Designing a minibinder against PilZ

The target is PilZ, a type IV pilus assembly protein from Pseudomonadota. Its binding site consists of strands and neighboring loops.

Target sequence: MEPIKISFSLADRAALHNHYLPMVKGGGLFVPTKEALNFGDRVQVQVELLSEKQKAAVPGRVVWITPGGAIRSLAQGVGIQIIGEHQPRIQQYFEGLLGDNLLQAPPRACY

Starting binder, 81 residues: SREALRRIIDSFERRARPFSEDPENLPFYGKQAAHLYELATDPEDRERARAQLRRIRRLMRRAGVDPARAEALDEFLRRIE

Here is the predicted structure of the unmutated complex.
Amino acid sequence: MEPIKISFSLADRAALHNHYLPMVKGGGLFVPTKEALNFGDRVQVQVELLSEKQKAAVPGRVVWITPGGAIRSLAQGVGIQIIGEHQPRIQQYFEGLLGDNLLQAPPRACY
Amino acid sequence: SREALRRIIDSFERRARPFSEDPENLPFYGKQAAHLYELATDPEDRERARAQLRRIRRLMRRAGVDPARAEALDEFLRRIE
């Protein structure tokens, strides 16, 4: 089955911290999206990190779903687990950007 | 709003179950269940979230998850007892 393609942008490292899911095996991302997705769906997320002027192609698997119409502080989207051949490199890249912030409060974009 | 939260709790109980039982992701799902408990305003929804928290914590013990990785969840469970 072909992975569903999703794109989204993060302005800076603080936005990355708010969307990064360090408790997910191999690292994870919360991706705001209105795509109709199911648990276990394979996705290809194109992440643009604007302050770093970088784009990353992140293969993932849906491990969390936040439906639309949720509480005011909740964004509609999905949490993905980073997977695939390049997972260690992608995890290392994101965690390197975040540094000590990985030890701080859980991200707020994924409730 | 209450309806949306209830849909997330329903999804956690039914659709997320095979994924939430993976020992490597138990800390993530524990945090999600705790967040659902905090957001719930209906006592029934709160109890459902608590049940998932307790289930996840039991699974952590069975899988031998490092106690340090469960520390925050244990503190949370003590607060809501």

The binder's first helix lies along target F39, W64, P67 and A70, while its second meets target L21, M23, V24, K25, W64 and Y111. Every structure and outcome here is a prediction from a modeled interface, not a measurement. Each round changes the baseline, the best binder so far.

Round 1 changes I to E at position 8. With this in place, the binder is predicted to underperform the baseline. In the first helix, I8 rests against target W64 and P67, which glutamate only grazes. A charge probably suits this nonpolar surface poorly.

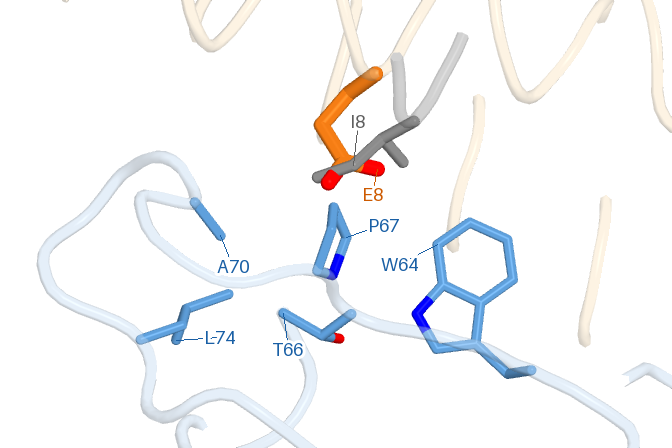
I to E at position 8 near target W64 and P67, with the old side chain gray, the new one orange and target residues blue. Each close-up shows one of several predicted models, with close polar atoms joined by dashes; the description keeps to bonds found in a majority of the models.

Round 2 changes A to N at position 4, E to V at 24, N to D at 25 and F to Y at 28. Predicted binding suffers badly. The old residues touch target A70, K25 and a hydrophobic patch around M23. The variant has no reliable placement, so no single change can be blamed.

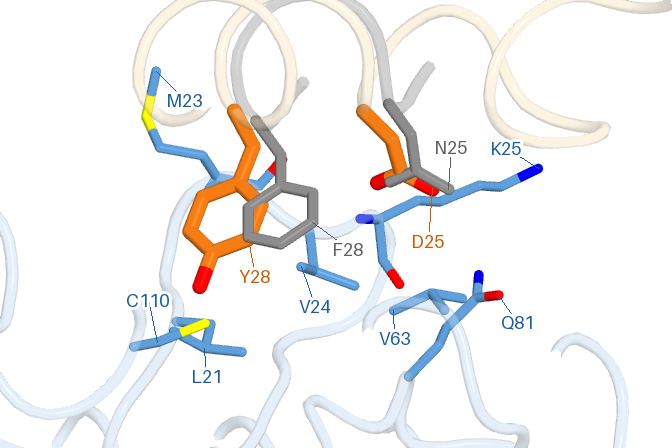
F to Y at 28 and N to D at 25, overlaid on the earlier pose near target M23, V24 and K25.

Round 3 changes S to Y at position 11, R to F at 15, E to W at 24 and P to R at 27. Computation predicts much weaker binding. Binder R15 originally hydrogen-bonds to target N38, which phenylalanine's side chain cannot do. All four replacements are bulky, but without a dependable pose the cause stays open.

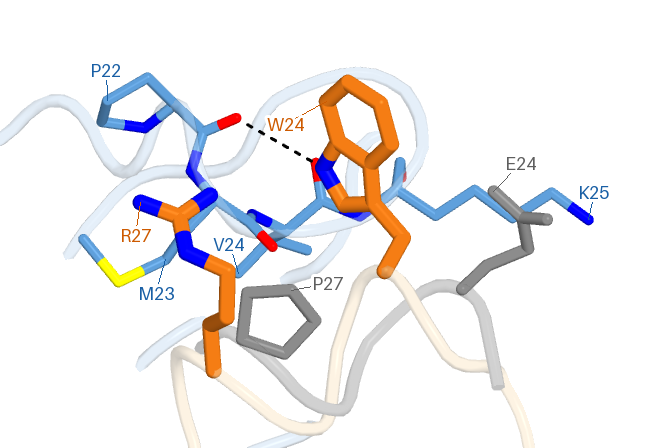
E to W at 24 and P to R at 27 near target M23 and K25.

Round 4 changes S to V at position 11, F to W at 19, F to M at 28 and K to E at 31. The complex is expected to be far less stable. The original phenylalanines cover target F39 and the M23 patch, and the model cannot settle on a position for the variant.

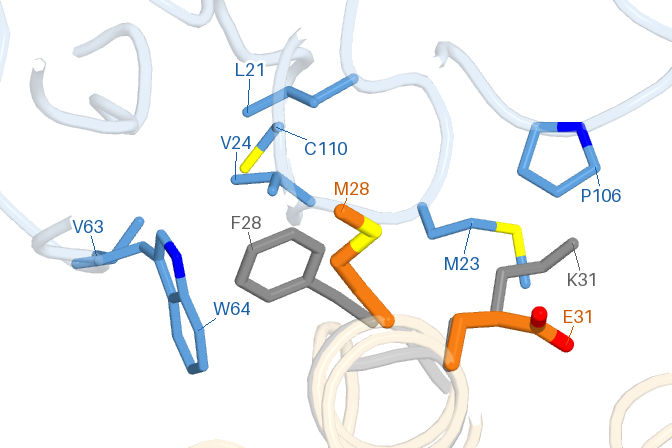
F to M at 28 and K to E at 31, overlaid on the earlier pose near target M23 and W64.

Round 5 changes A to G at position 4, R to Q at 15, H to R at 35 and A to P at 72. This binder is predicted to outperform the baseline and replaces it. Binder Q15 keeps contact with target F39 but gives up the N38 hydrogen bond, and R35 still lies against target Y111. Binder G4 only brushes target A70, and P72 is away from the interface. These contacts do not explain the gain.

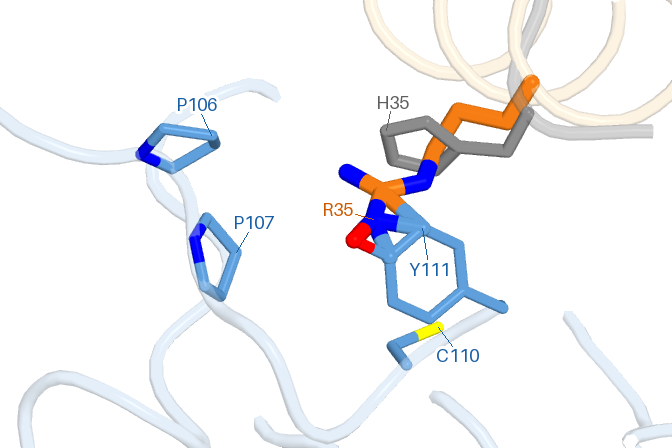
H to R at 35 near target C110 and Y111.

Round 6 changes R to E at position 7, F to L at 12, A to L at 16 and L to F at 36. The model suggests a large loss of binding. Position 7 loses its hydrogen bond to the target's G68 backbone, which a carboxylate cannot donate, and position 16 leaves target F39. Binder L12 and F36 both touch target W64, apparently without compensating.

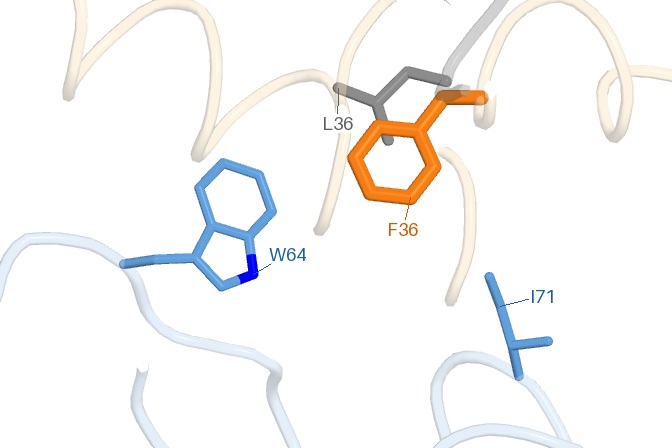
L to F at 36 near target W64 and I71.

Round 7 changes F to H at position 28, and binding is predicted to weaken sharply. In the second helix, F28 lies against target M23, V24 and W64. Histidine leaves M23 and hydrogen-bonds to target Y111 as the binder shifts. A smaller, polar ring seems a poor substitute on this hydrophobic patch.

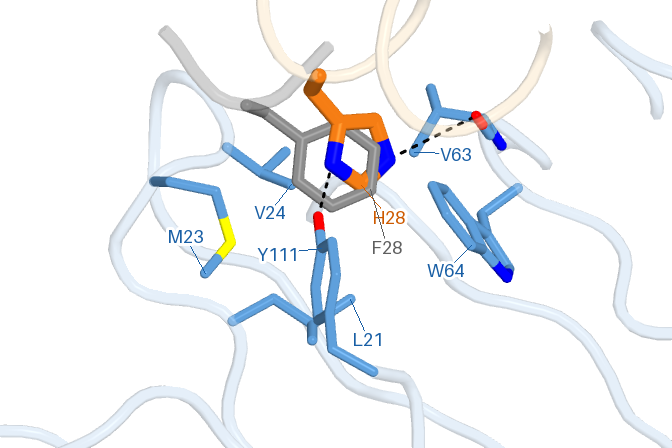
F to H at 28 near target M23, V24, W64 and Y111.

Round 8 changes Q to I at position 32. The modeled complex is about as stable as before, and the baseline stays. Isoleucine keeps the contact with target W64 and adds Y111, but binder A16 and F19 come away from target F39. Gain and loss may cancel.

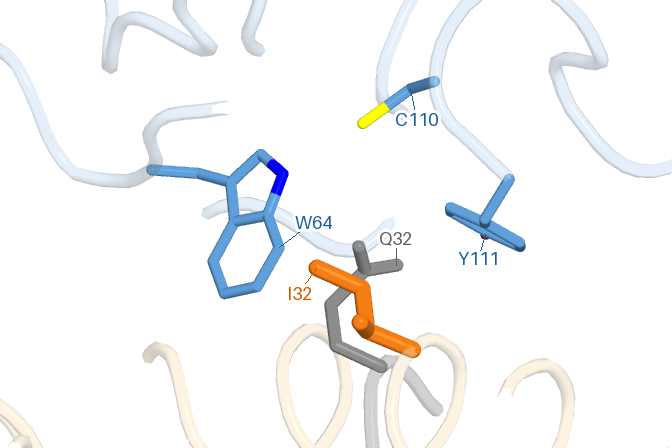
Q to I at 32 near target W64 and Y111.

Round 9 changes A to L at position 16. The binder is predicted to fall far below the baseline. Alanine touches target F39, whereas leucine makes no lasting contact, and binder F19 also lets go. The larger side chain may not fit, although similar contact losses were tolerated in round 8.

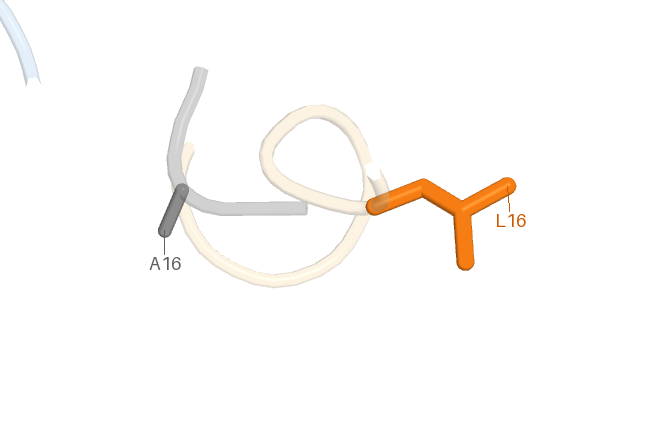
A to L at 16, with the old binder overlaid on the new pose and no target residue close enough to draw.

Round 10 changes N to Q at position 25, F to L at 28, Q to P at 32 and R to W at 35. Modeled binding deteriorates greatly. These second-helix positions previously meet target K25, M23, W64 and Y111, and now no credible pose emerges. Proline may disrupt the helix, but its effect is not isolated.

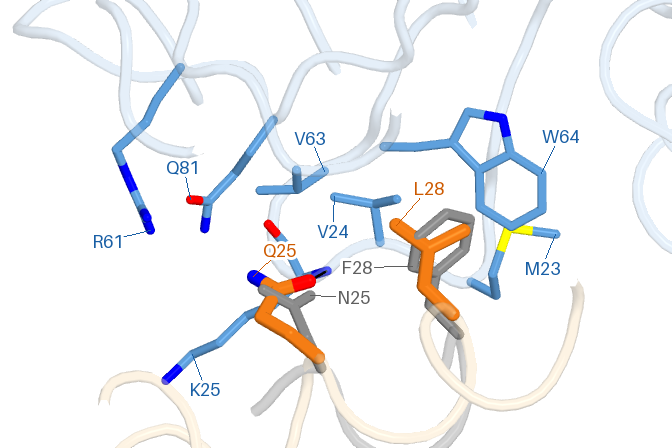
F to L at 28 and N to Q at 25 near target V24, K25 and W64.

Round 11 changes S to A at position 1, R to Y at 7, A to P at 16 and F to L at 19. The prediction is much weaker binding. Hydrogen bonds to the target backbone at A70 and G68 disappear, and positions 16 and 19 both leave target F39. Binder Y7 reaches target P67, seemingly too little in return.

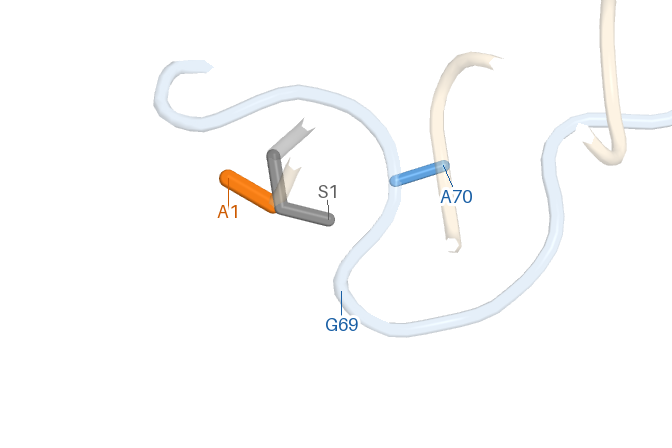
S to A at 1 near target G69 and A70.

Round 12 changes P to L at position 18. The complex is expected to be more stable, and this becomes the baseline. Proline has no persistent target contact, while leucine settles against target F39. Binder Q15 also gains a hydrogen bond to the target's I65 backbone, while I8 moves from target W64 and P67 to Y111. Both the hydrophobic contact and a more regular helix could contribute.

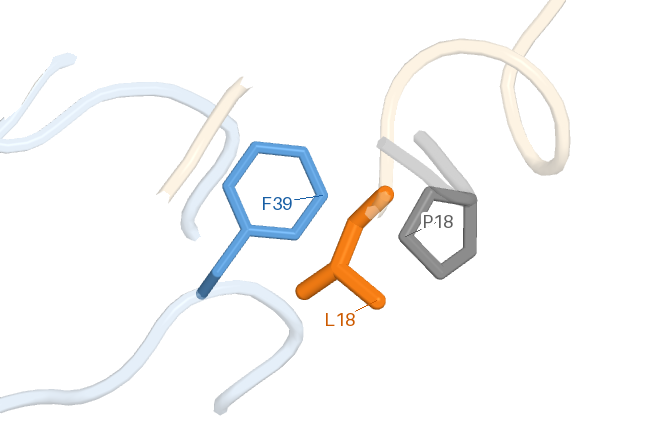
P to L at 18 near target F39.

Round 13 changes L to E at position 18, F to L at 19, N to D at 25 and R to Q at 35. The binder is predicted to do far worse than the baseline. It adopts another pose, with positions 18 and 19 off target F39. Binder R35 had hydrogen-bonded to the target backbone at P107 and C110, whereas glutamine lies against target W64. Either loss could matter.

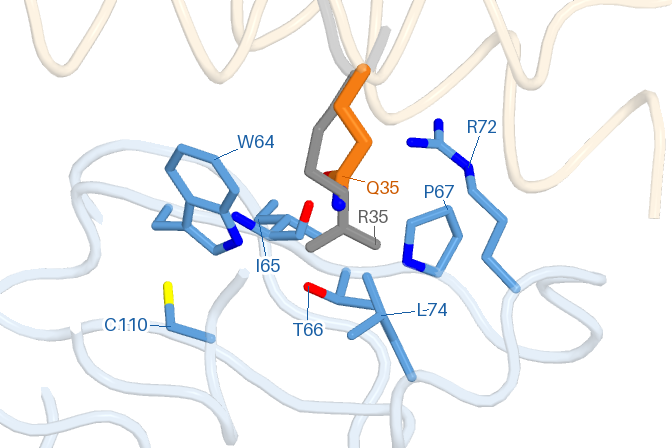
R to Q at 35 near target W64 and C110, with the old binder overlaid on the new pose.

Round 14 changes L to F at position 5, L to M at 18, Y to W at 29 and R to H at 35. Predicted binding drops steeply. Binder M18 retains target F39, W29 retains the hydrogen bond to target V63, and F5 gains a backbone bond to target A70. The shorter H35, however, loses arginine's backbone bonds and hardly reaches target Y111, one possible cause among several.

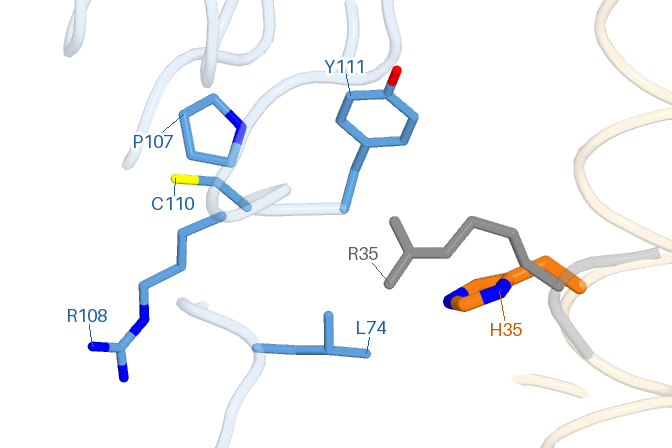
R to H at 35 near target P107, C110 and Y111.

Round 15 changes R to K at position 7. Computation predicts essentially unchanged binding, so the baseline stays. Lysine preserves the hydrogen bond to the target's G68 backbone and also touches P67 and A70. Either long, positive donor seems adequate.

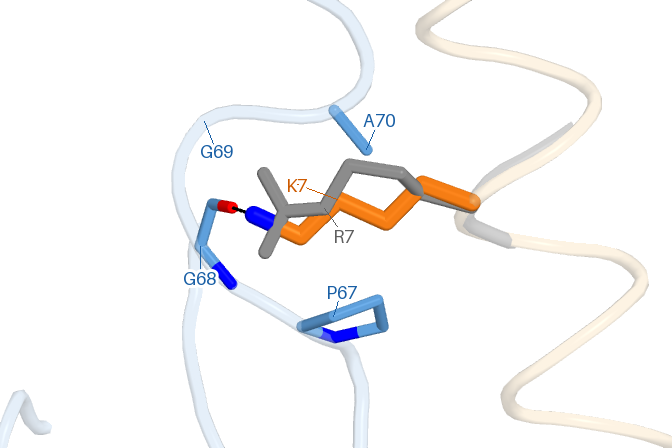
R to K at 7 near target P67, G68 and A70.

Round 16 changes F to L at position 12. The modeled complex is far less stable. Both side chains touch target W64, so the contacts alone do not explain this. A flat aromatic ring may fit the tryptophan, or support the binder's fold, better than leucine.

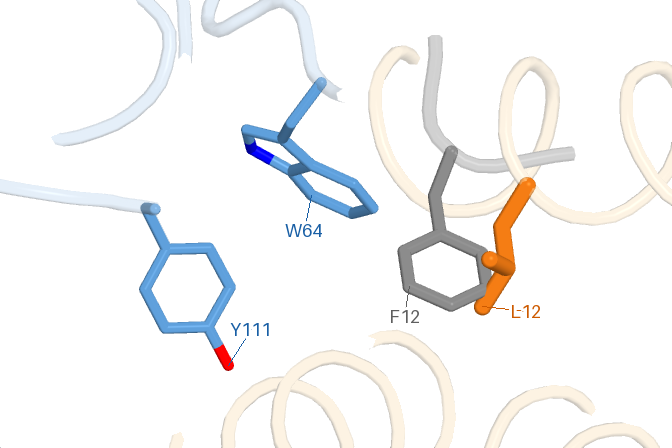
F to L at 12 near target W64 and Y111.

Round 17 changes Q to I at position 32 again, now with binder L18 present. It is predicted to outperform the baseline and is kept. Isoleucine trades a backbone hydrogen bond to target Y111 for nonpolar contact with both W64 and Y111, while binder I8 regains target P67. Unlike in round 8, the hold on target F39 survives, perhaps thanks to L18.

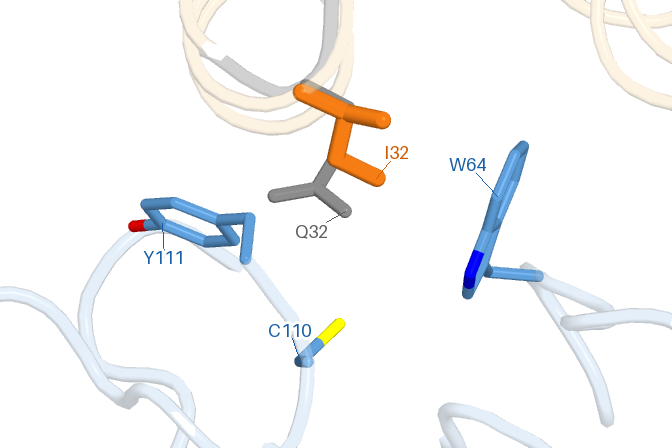
Q to I at 32 near target W64, C110 and Y111.

Round 18 changes F to E at position 28. Predicted binding is severely impaired. Phenylalanine spans target L21, M23, V24, W64, C110 and Y111, while the glutamate variant finds no trustworthy pose. Burying a charge there is probably costly.

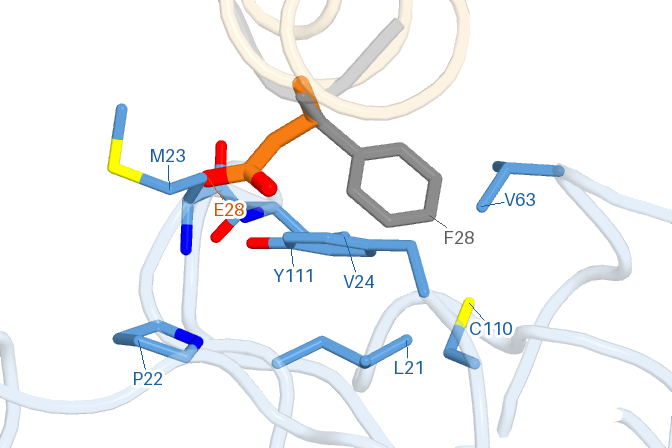
F to E at 28, overlaid on the earlier pose near target L21, M23 and V24.

The best design comes from round 17 and carries binder G4, Q15, L18, I32, R35 and P72. Its interface is confidently modeled, and it is predicted to bind far better than the start.

Final sequence: SREGLRRIIDSFERQARLFSEDPENLPFYGKIAARLYELATDPEDRERARAQLRRIRRLMRRAGVDPARAEPLDEFLRRIE

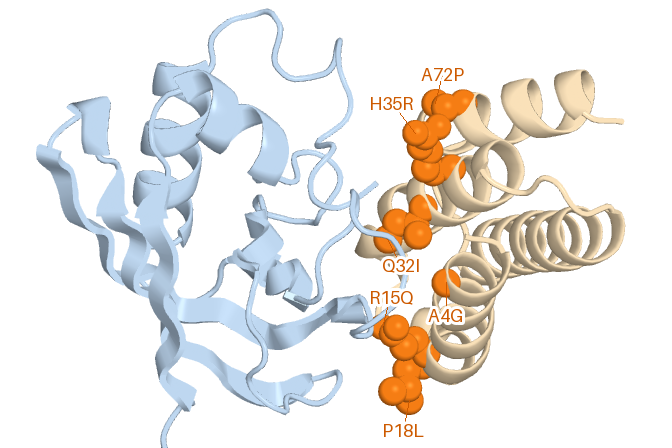
The final complex, with the target pale blue, the binder pale orange and side chains that differ from the start as orange spheres.

The predictions favor hydrophobic coverage of this site. At binder positions 28 and 12 they favor phenylalanine, on the target's M23–V24 patch and W64 respectively. They also favor isoleucine at 8 beside target P67, leucine at 18 alongside binder F19 on target F39, and, with that leucine present, isoleucine at 32 against target W64 and Y111.

The modeled polar contacts largely use the target's backbone, with binder Q15 bonding to I65, N25 to K25, Y29 to V63 and R35 to Y111. Binder D22 adds a salt bridge to target R61. None of these positions is tested alone, and R35 sits near the like charge of target R108. Position 7 accepts arginine or lysine. The predictions argue against glutamate at 8 or 28, histidine at 28, and leucine at 12 or 16.